The target is a DUF3145 domain-containing protein from Tropheryma whipplei, possibly just one domain of it: MGVSVVLPVSGYVFIHSAPRFLCTHLSWAVSSVLSKRVDLAWTCQPFLAGTYRSVYRWVSDKPGTGAALAAVLRSWDNIRFEVTENCTADNDGARWLYTPELGIHYAQTDSAGNIVLTENRLQDILTRCEGNFSSVRREINFCLGNAWDEQLEPYRSSAGYAYA

The starting binder is an 85-residue minibinder: MNPSDLSGTELVAVRRAGPFAVELRRRLDAPTRDGRRAFAVIIRELEGADPLTVRFLLDAATEDEAFNFAVRVVEDILEDRREAR

Predicted structure:
């Protein structure tokens, strides 16, 4: 068996809103993906009564841990979350956003955390929109996750949580 | 797949858990992983002015395991309501 250097990957899980009865289940889901006990710290979400929020910084020796975290979290239709996986020398970064209204949004990120749009996505938008600038702008904003960010912003802005 | 999207599922069973009905559906287009089957679960409150509905996806080995998980969610809902008083 060959030996390779496995660079640790890291990122964040933001649960922007979850009903209280799910909080233990969400801690279990995160713990299962990370193969260690994680007790998420919950505070009230003032924008949506009866819900709670949490921020957790994770570290893993497996690239793709962010995708696994997003997959278990998206199993629930009544939470709002964001998962990030930082770029490494060998792997692209990524960001997942989820709202009940829009579902899951995924985008690749560069080393500075910027959203990356592929050439094929841009060409598809240009073809489908037939030169209508308003339509092109709308489609690009959607691919950038702006619709999700607009829905999530009130949940973020009341938080004072550090994730920039 | 969103938990609220039940297309591509078939009904397995509906069971009662206290004041809730638990509807279990099999997801037909999801792969089996490690001997675990893909389910969609809908928990519906049977009575009340504003009945709660909770939907989620679950991988479980058997129907009974899936229902037991759903019963645990019901118990957590009921415990949460007691603590809110």

The site on the target comprises helical residues R20, F21, H25, R74 and S75, loop residues W76, D77, N78 and P100, and strand residue Y98. The binder meets it with its fourth strand (V54 to L57), its helix (F69 to E83) and P3 in its N-terminal loop. All structures and binding outcomes here are computer predictions, not measurements.

Each round mutates the parent sequence, meaning the best design so far, and is compared with it.

## Round 1: V73A/I77K

Binder helix residues V73 and I77 both pack against target F21. For the V73A/I77K variant, predicted affinity falls relative to the parent sequence. No reliable pose emerges. Shrinking one hydrophobic side chain and charging the other probably leaves the F21 ring poorly covered, though their effects cannot be separated.

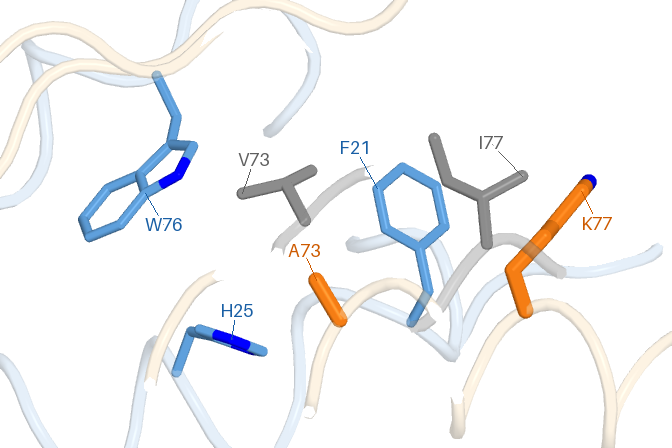
V73A/I77K near target F21, H25 and W76, with old side chains in gray, new ones in orange and target residues in blue. Throughout, dashed lines are the polar contacts of just the one model drawn; the text follows the consensus of the predictions, so the two can differ.

## Round 2: S4T/F56P

Binder loop residue S4 grazes target D77, while F56, on the fourth strand, rests against target W76. Applied to this binder, S4T/F56P is predicted to be detrimental to binding. The model cannot place the variant with confidence. Proline is the likelier culprit, since it removes an aromatic ring and distorts strand geometry.

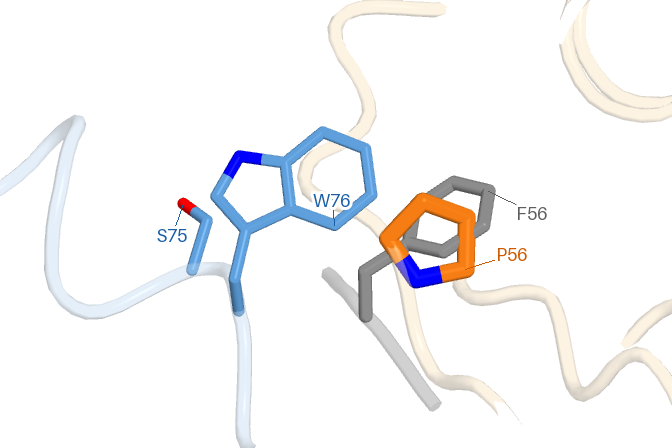
F56P, laid onto the parent's pose, with target S75 and W76.

## Round 3: R55V/F56L

Binder R55 pairs its backbone with that of target D77, packs against it and forms a salt bridge with it. Its neighbor F56 contacts target W76. The affinity prediction for R55V/F56L points down, and the pose is uncertain. Valine offers the aspartate no polar partner, and leucine lacks a flat face for the tryptophan; either could matter.

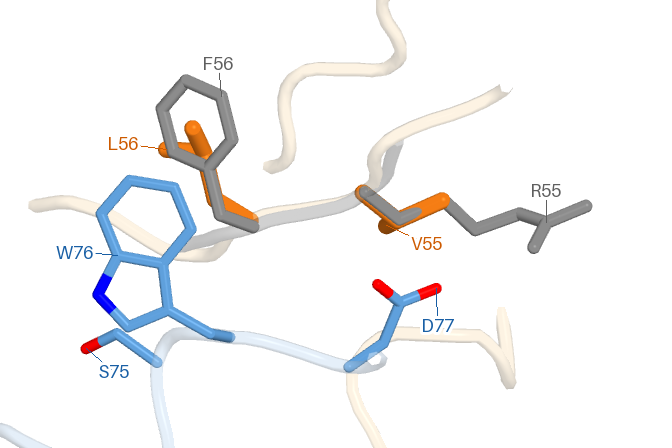
R55V/F56L with target S75, W76 and D77.

## Round 4: V54A/R55M

On the same binder strand, V54 touches target F21 and R55 engages target D77. Variant V54A/R55M is predicted to be affinity-lowering. It has no dependable docked structure. Alanine presumably covers less of F21, while methionine keeps much of arginine's length without its charge or hydrogen-bond donors.

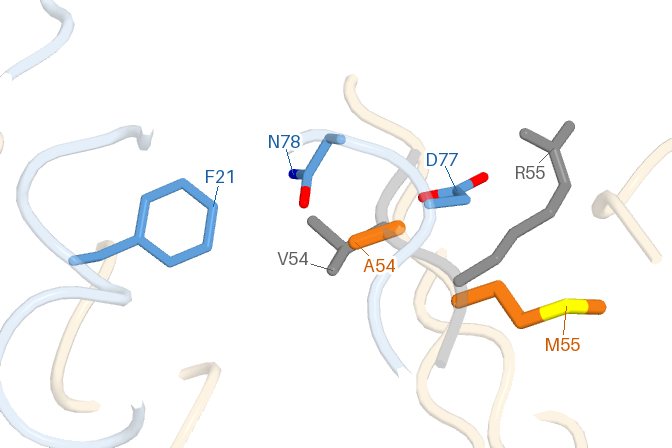
V54A/R55M, laid onto the parent's pose, with target F21, D77 and N78.

## Round 5: R72N

Binder helix residue R72 only brushes target H25 and W28. Against the parent sequence, R72N likely ties on predicted binding. N72 makes no lasting target contact, while binder P3 picks up target R74. The arginine appears to contribute little, and the starting design remains the parent sequence.

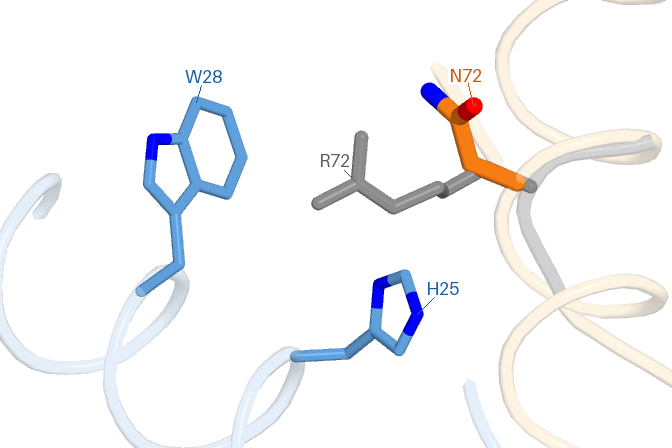
R72N with target H25 and W28.

## Round 6: M1Q/L57W

Binder M1 sits at the fringe of target R74. L57, on the fourth strand, packs against target S75 and shares a backbone hydrogen bond with it. The modelled interface of M1Q/L57W is likely better than that of the parent sequence, and both mutations carry forward.

Q1 hydrogen-bonds to R74 through its own backbone, and W57 keeps both S75 interactions. A better-anchored terminus or a broader side chain over S75 could explain the gain, but neither is tested alone.

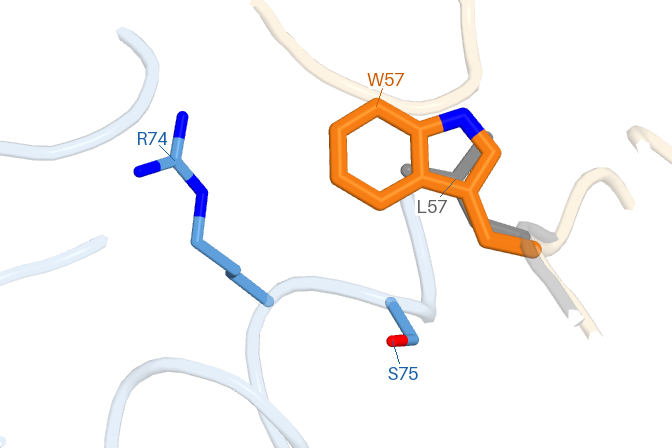
L57W with target R74 and S75.

## Round 7: R55H

Binder R55 holds target D77 through backbone hydrogen bonds, packing and its salt bridge. For the R55H variant, predicted affinity rises, making it the new parent sequence.

H55 keeps the backbone bonds and packing, and trades the salt bridge for a side-chain hydrogen bond to D77. Binder V54 also gains contact with target W76. A compact polar ring may serve the aspartate as well as a long, flexible cation while giving up less freedom of motion.

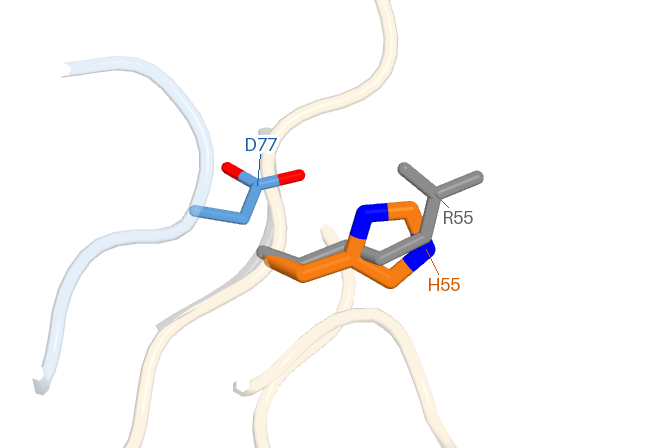
R55H with target D77.

## Round 8: D80E

Binder helix residue D80 lies against target R20 and forms a salt bridge with it. D80E is predicted to be neutral for binding, so the parent sequence stays.

The longer E80 loses the salt bridge but packs on target R20 and F21 and hydrogen-bonds to the F21 backbone. Binder D76 also reaches F21. The gains and the loss seem to cancel.

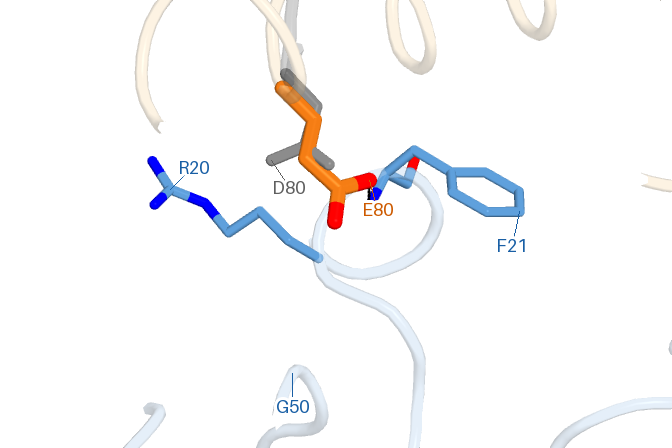
D80E with target R20, F21 and G50.

## Round 9: D76S/R85Q

Binder helix residue D76 hydrogen-bonds to target H25, while the C-terminal R85 has no stable target contact. The affinity prediction for D76S/R85Q points up, and both mutations join the parent sequence.

S76 keeps the H25 bond and packs on target F21; Q85 stays free. Binder R72 now packs on target W28 and binder D80 on F21, though V54 loses target W76. A small, neutral hydroxyl plausibly suits the edge of an aromatic patch better than a carboxylate, but R85Q may also contribute.

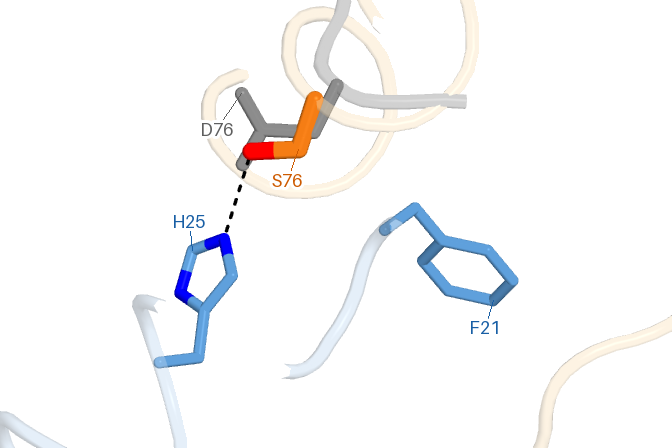
D76S with target F21 and H25.

## Round 10: S4K/V54Y

Binder S4 is in marginal contact with target D77, and V54 packs on target F21. Variant S4K/V54Y is predicted to be strongly affinity-lowering.

K4 packs against D77, and Y54 against target F21 and N78, so the contacts alone do not explain the drop. Tyrosine may be too bulky here. Together with round 4, this hints that valine's size fits, although both tests include a second mutation.

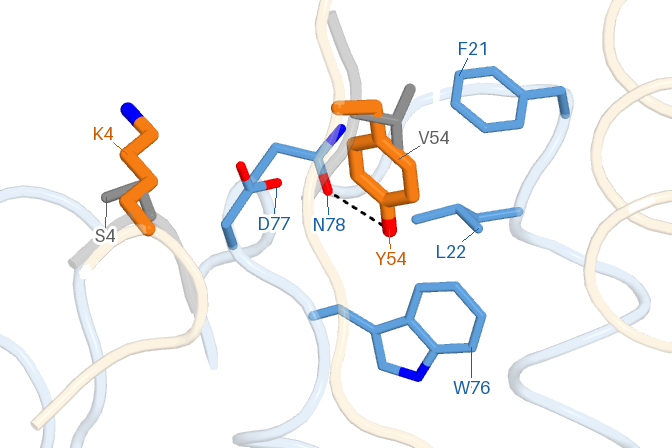
S4K/V54Y with target F21, L22, W76, D77 and N78.

## Round 11: T53I/F69Y

Binder strand residue T53 skims target N78, and helix residue F69 packs on target W76. Against the parent sequence, T53I/F69Y likely loses on predicted binding.

Y69 retains W76 and adds a hydrogen bond to target H25, but I53 has no persistent contact and binder R72 lets go of target W28. The new bond may not repay the cost of stripping water from a hydroxyl, or T53I may be responsible.

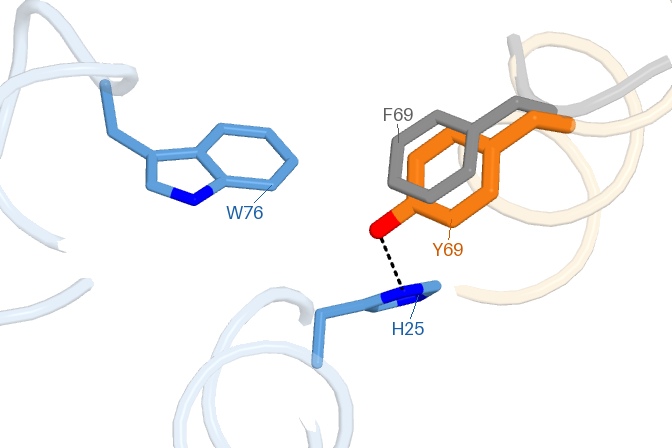
F69Y with target H25 and W76.

## Round 12: F56M/R72Y

Binder F56 leans on target W76, and R72 on target W28. The modelled interface of F56M/R72Y is likely worse than that of the parent sequence.

M56 still touches W76, and Y72 packs on both H25 and W28 of the target. Since position 72 tolerated asparagine, suspicion falls on the flexible methionine replacing a rigid ring, though a tyrosine penalty remains possible.

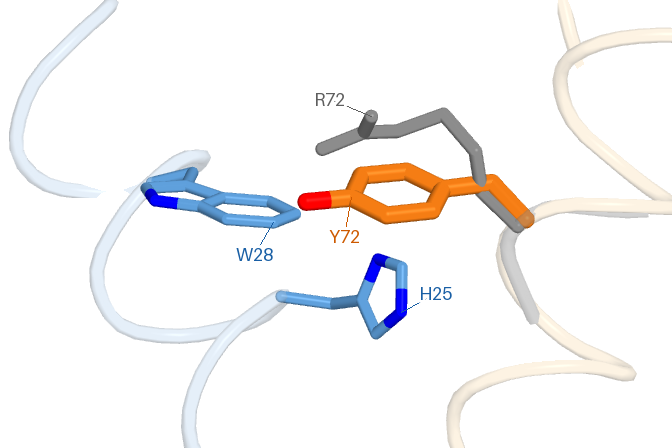
R72Y with target H25 and W28.

## Round 13: F56Y/E83Y

Binder F56 contacts target W76, while E83, on the helix, forms a salt bridge with target R20. For the F56Y/E83Y variant, predicted affinity falls sharply. No convincing pose is found. The pair removes a charged partner for R20 and adds a hydroxyl beside W76, where there may be no room for it.

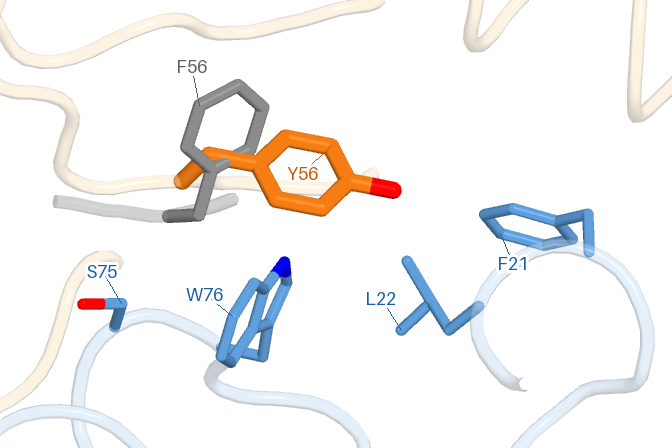
F56Y with target F21, L22, S75 and W76.

## Round 14: Q1L/F56Y

Binder Q1 hydrogen-bonds through its backbone to target R74, and F56 packs on target W76. Q1L/F56Y is predicted to be highly detrimental to binding, and its placement is unresolved. Leucine could in principle make the same backbone bond. With F56Y common to two large losses, the tyrosine is the probable cause, though it is never isolated.

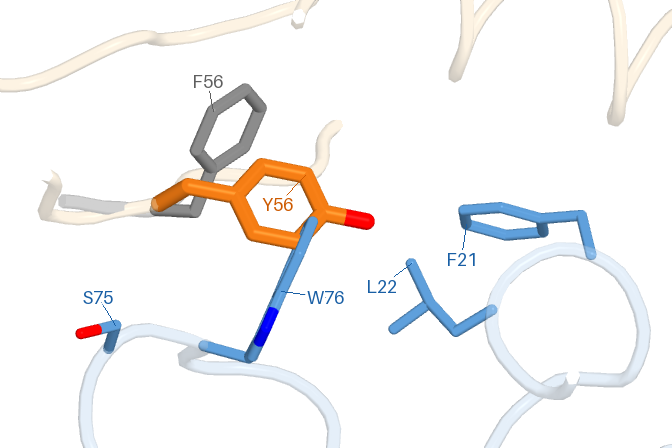
F56Y, laid onto the parent's pose, with target F21, L22, S75 and W76.

## Round 15: H55W/F56H

Binder H55 hydrogen-bonds to target D77 through both backbone and side chain, next to the contact between F56 and target W76. The affinity prediction for H55W/F56H points steeply down. The model settles on no trustworthy pose. Tryptophan may crowd D77, while histidine makes position 56 smaller and more polar.

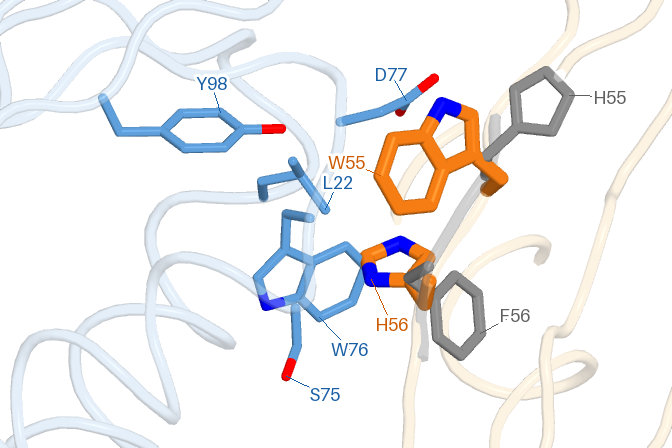
H55W/F56H, laid onto the parent's pose, with target L22, S75, W76, D77 and Y98.

## Round 16: L52P

Binder L52, in the loop just before the fourth strand, packs on target F21. Variant L52P is predicted to be strongly affinity-lowering, with no well-defined pose. This single mutation shows that the position matters. Proline probably withdraws hydrophobic cover from F21, and may also misdirect the backbone as it enters the strand.

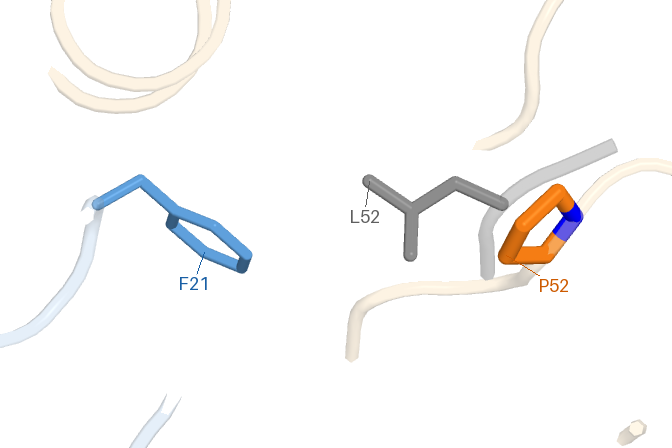
L52P, laid onto the parent's pose, with target F21.

## Round 17: G8Q

Binder loop residue G8 makes no sustained contact with the target. Against the parent sequence, G8Q likely ties on predicted binding and is not carried forward. Q8 also stays clear of the target. Binder R72 loses its packing on target W28, again suggesting that this contact is dispensable.

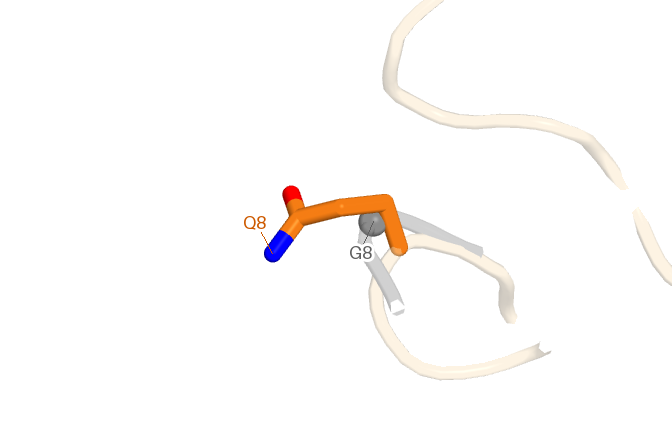
G8Q, with no target residue close enough to be drawn.

## Round 18: V14T/I42V

Binder V14 and I42 lie on the first and third strands, neither in steady contact with the target. The modelled interface of V14T/I42V is likely better than that of the parent sequence, and both mutations are kept.

Neither new residue engages the target, and binder R72 loses target W28. The contacts do not account for the gain; a subtle adjustment of the binder's fold is one possibility.

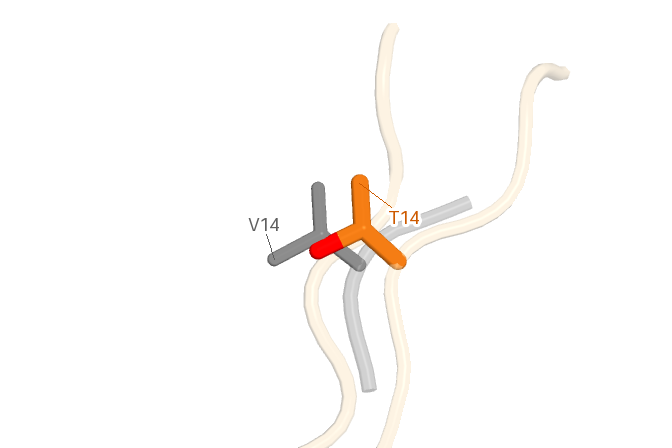
V14T, with no target residue close enough to be drawn.

## The final design

The best design overall carries M1Q/V14T/I42V/R55H/L57W/D76S/R85Q: QNPSDLSGTELVATRRAGPFAVELRRRLDAPTRDGRRAFAVVIRELEGADPLTVHFWLDAATEDEAFNFAVRVVESILEDRREAQ

It is predicted to bind far better than the starting binder, and its interface is modelled with confidence.

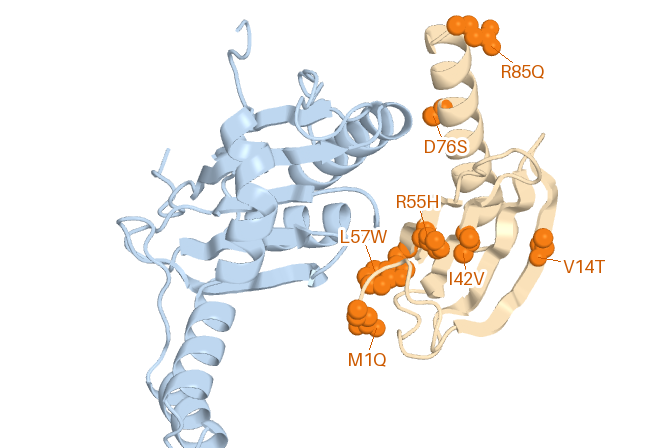
The whole final complex, with the target in pale blue, the binder in pale orange and side chains that differ from the start as orange spheres.

## What this target wants from a binder

The predictions favor hydrophobic cover for two target aromatics. Binder L52, V54, V73 and I77 surround target F21 with medium-sized aliphatic side chains, while binder F56 and F69 meet target W76, joined by P3. Phenylalanine looks best at position 56: every variant replacing it fares worse, although each carries a second mutation.

They also favor a strand whose backbone pairs with target D77 and S75 through binder positions 55 and 57. Histidine at 55 supplies a compact hydrogen-bonding partner for D77, and 57 accommodates tryptophan. At the polar rim, the preferred design has a small, neutral S76 for target H25 and acidic D80 and E83 for target R20, with glutamate also acceptable at 80. Binder Q1 and N2 add hydrogen bonds to target R74 and P100.

The predictions argue against proline in or just before the pairing strand, against charge or a change of size among the aliphatic residues around target F21, and against polar rings at binder position 56. Extra contacts alone are a poor guide, since several tyrosine variants add them and still lose predicted affinity.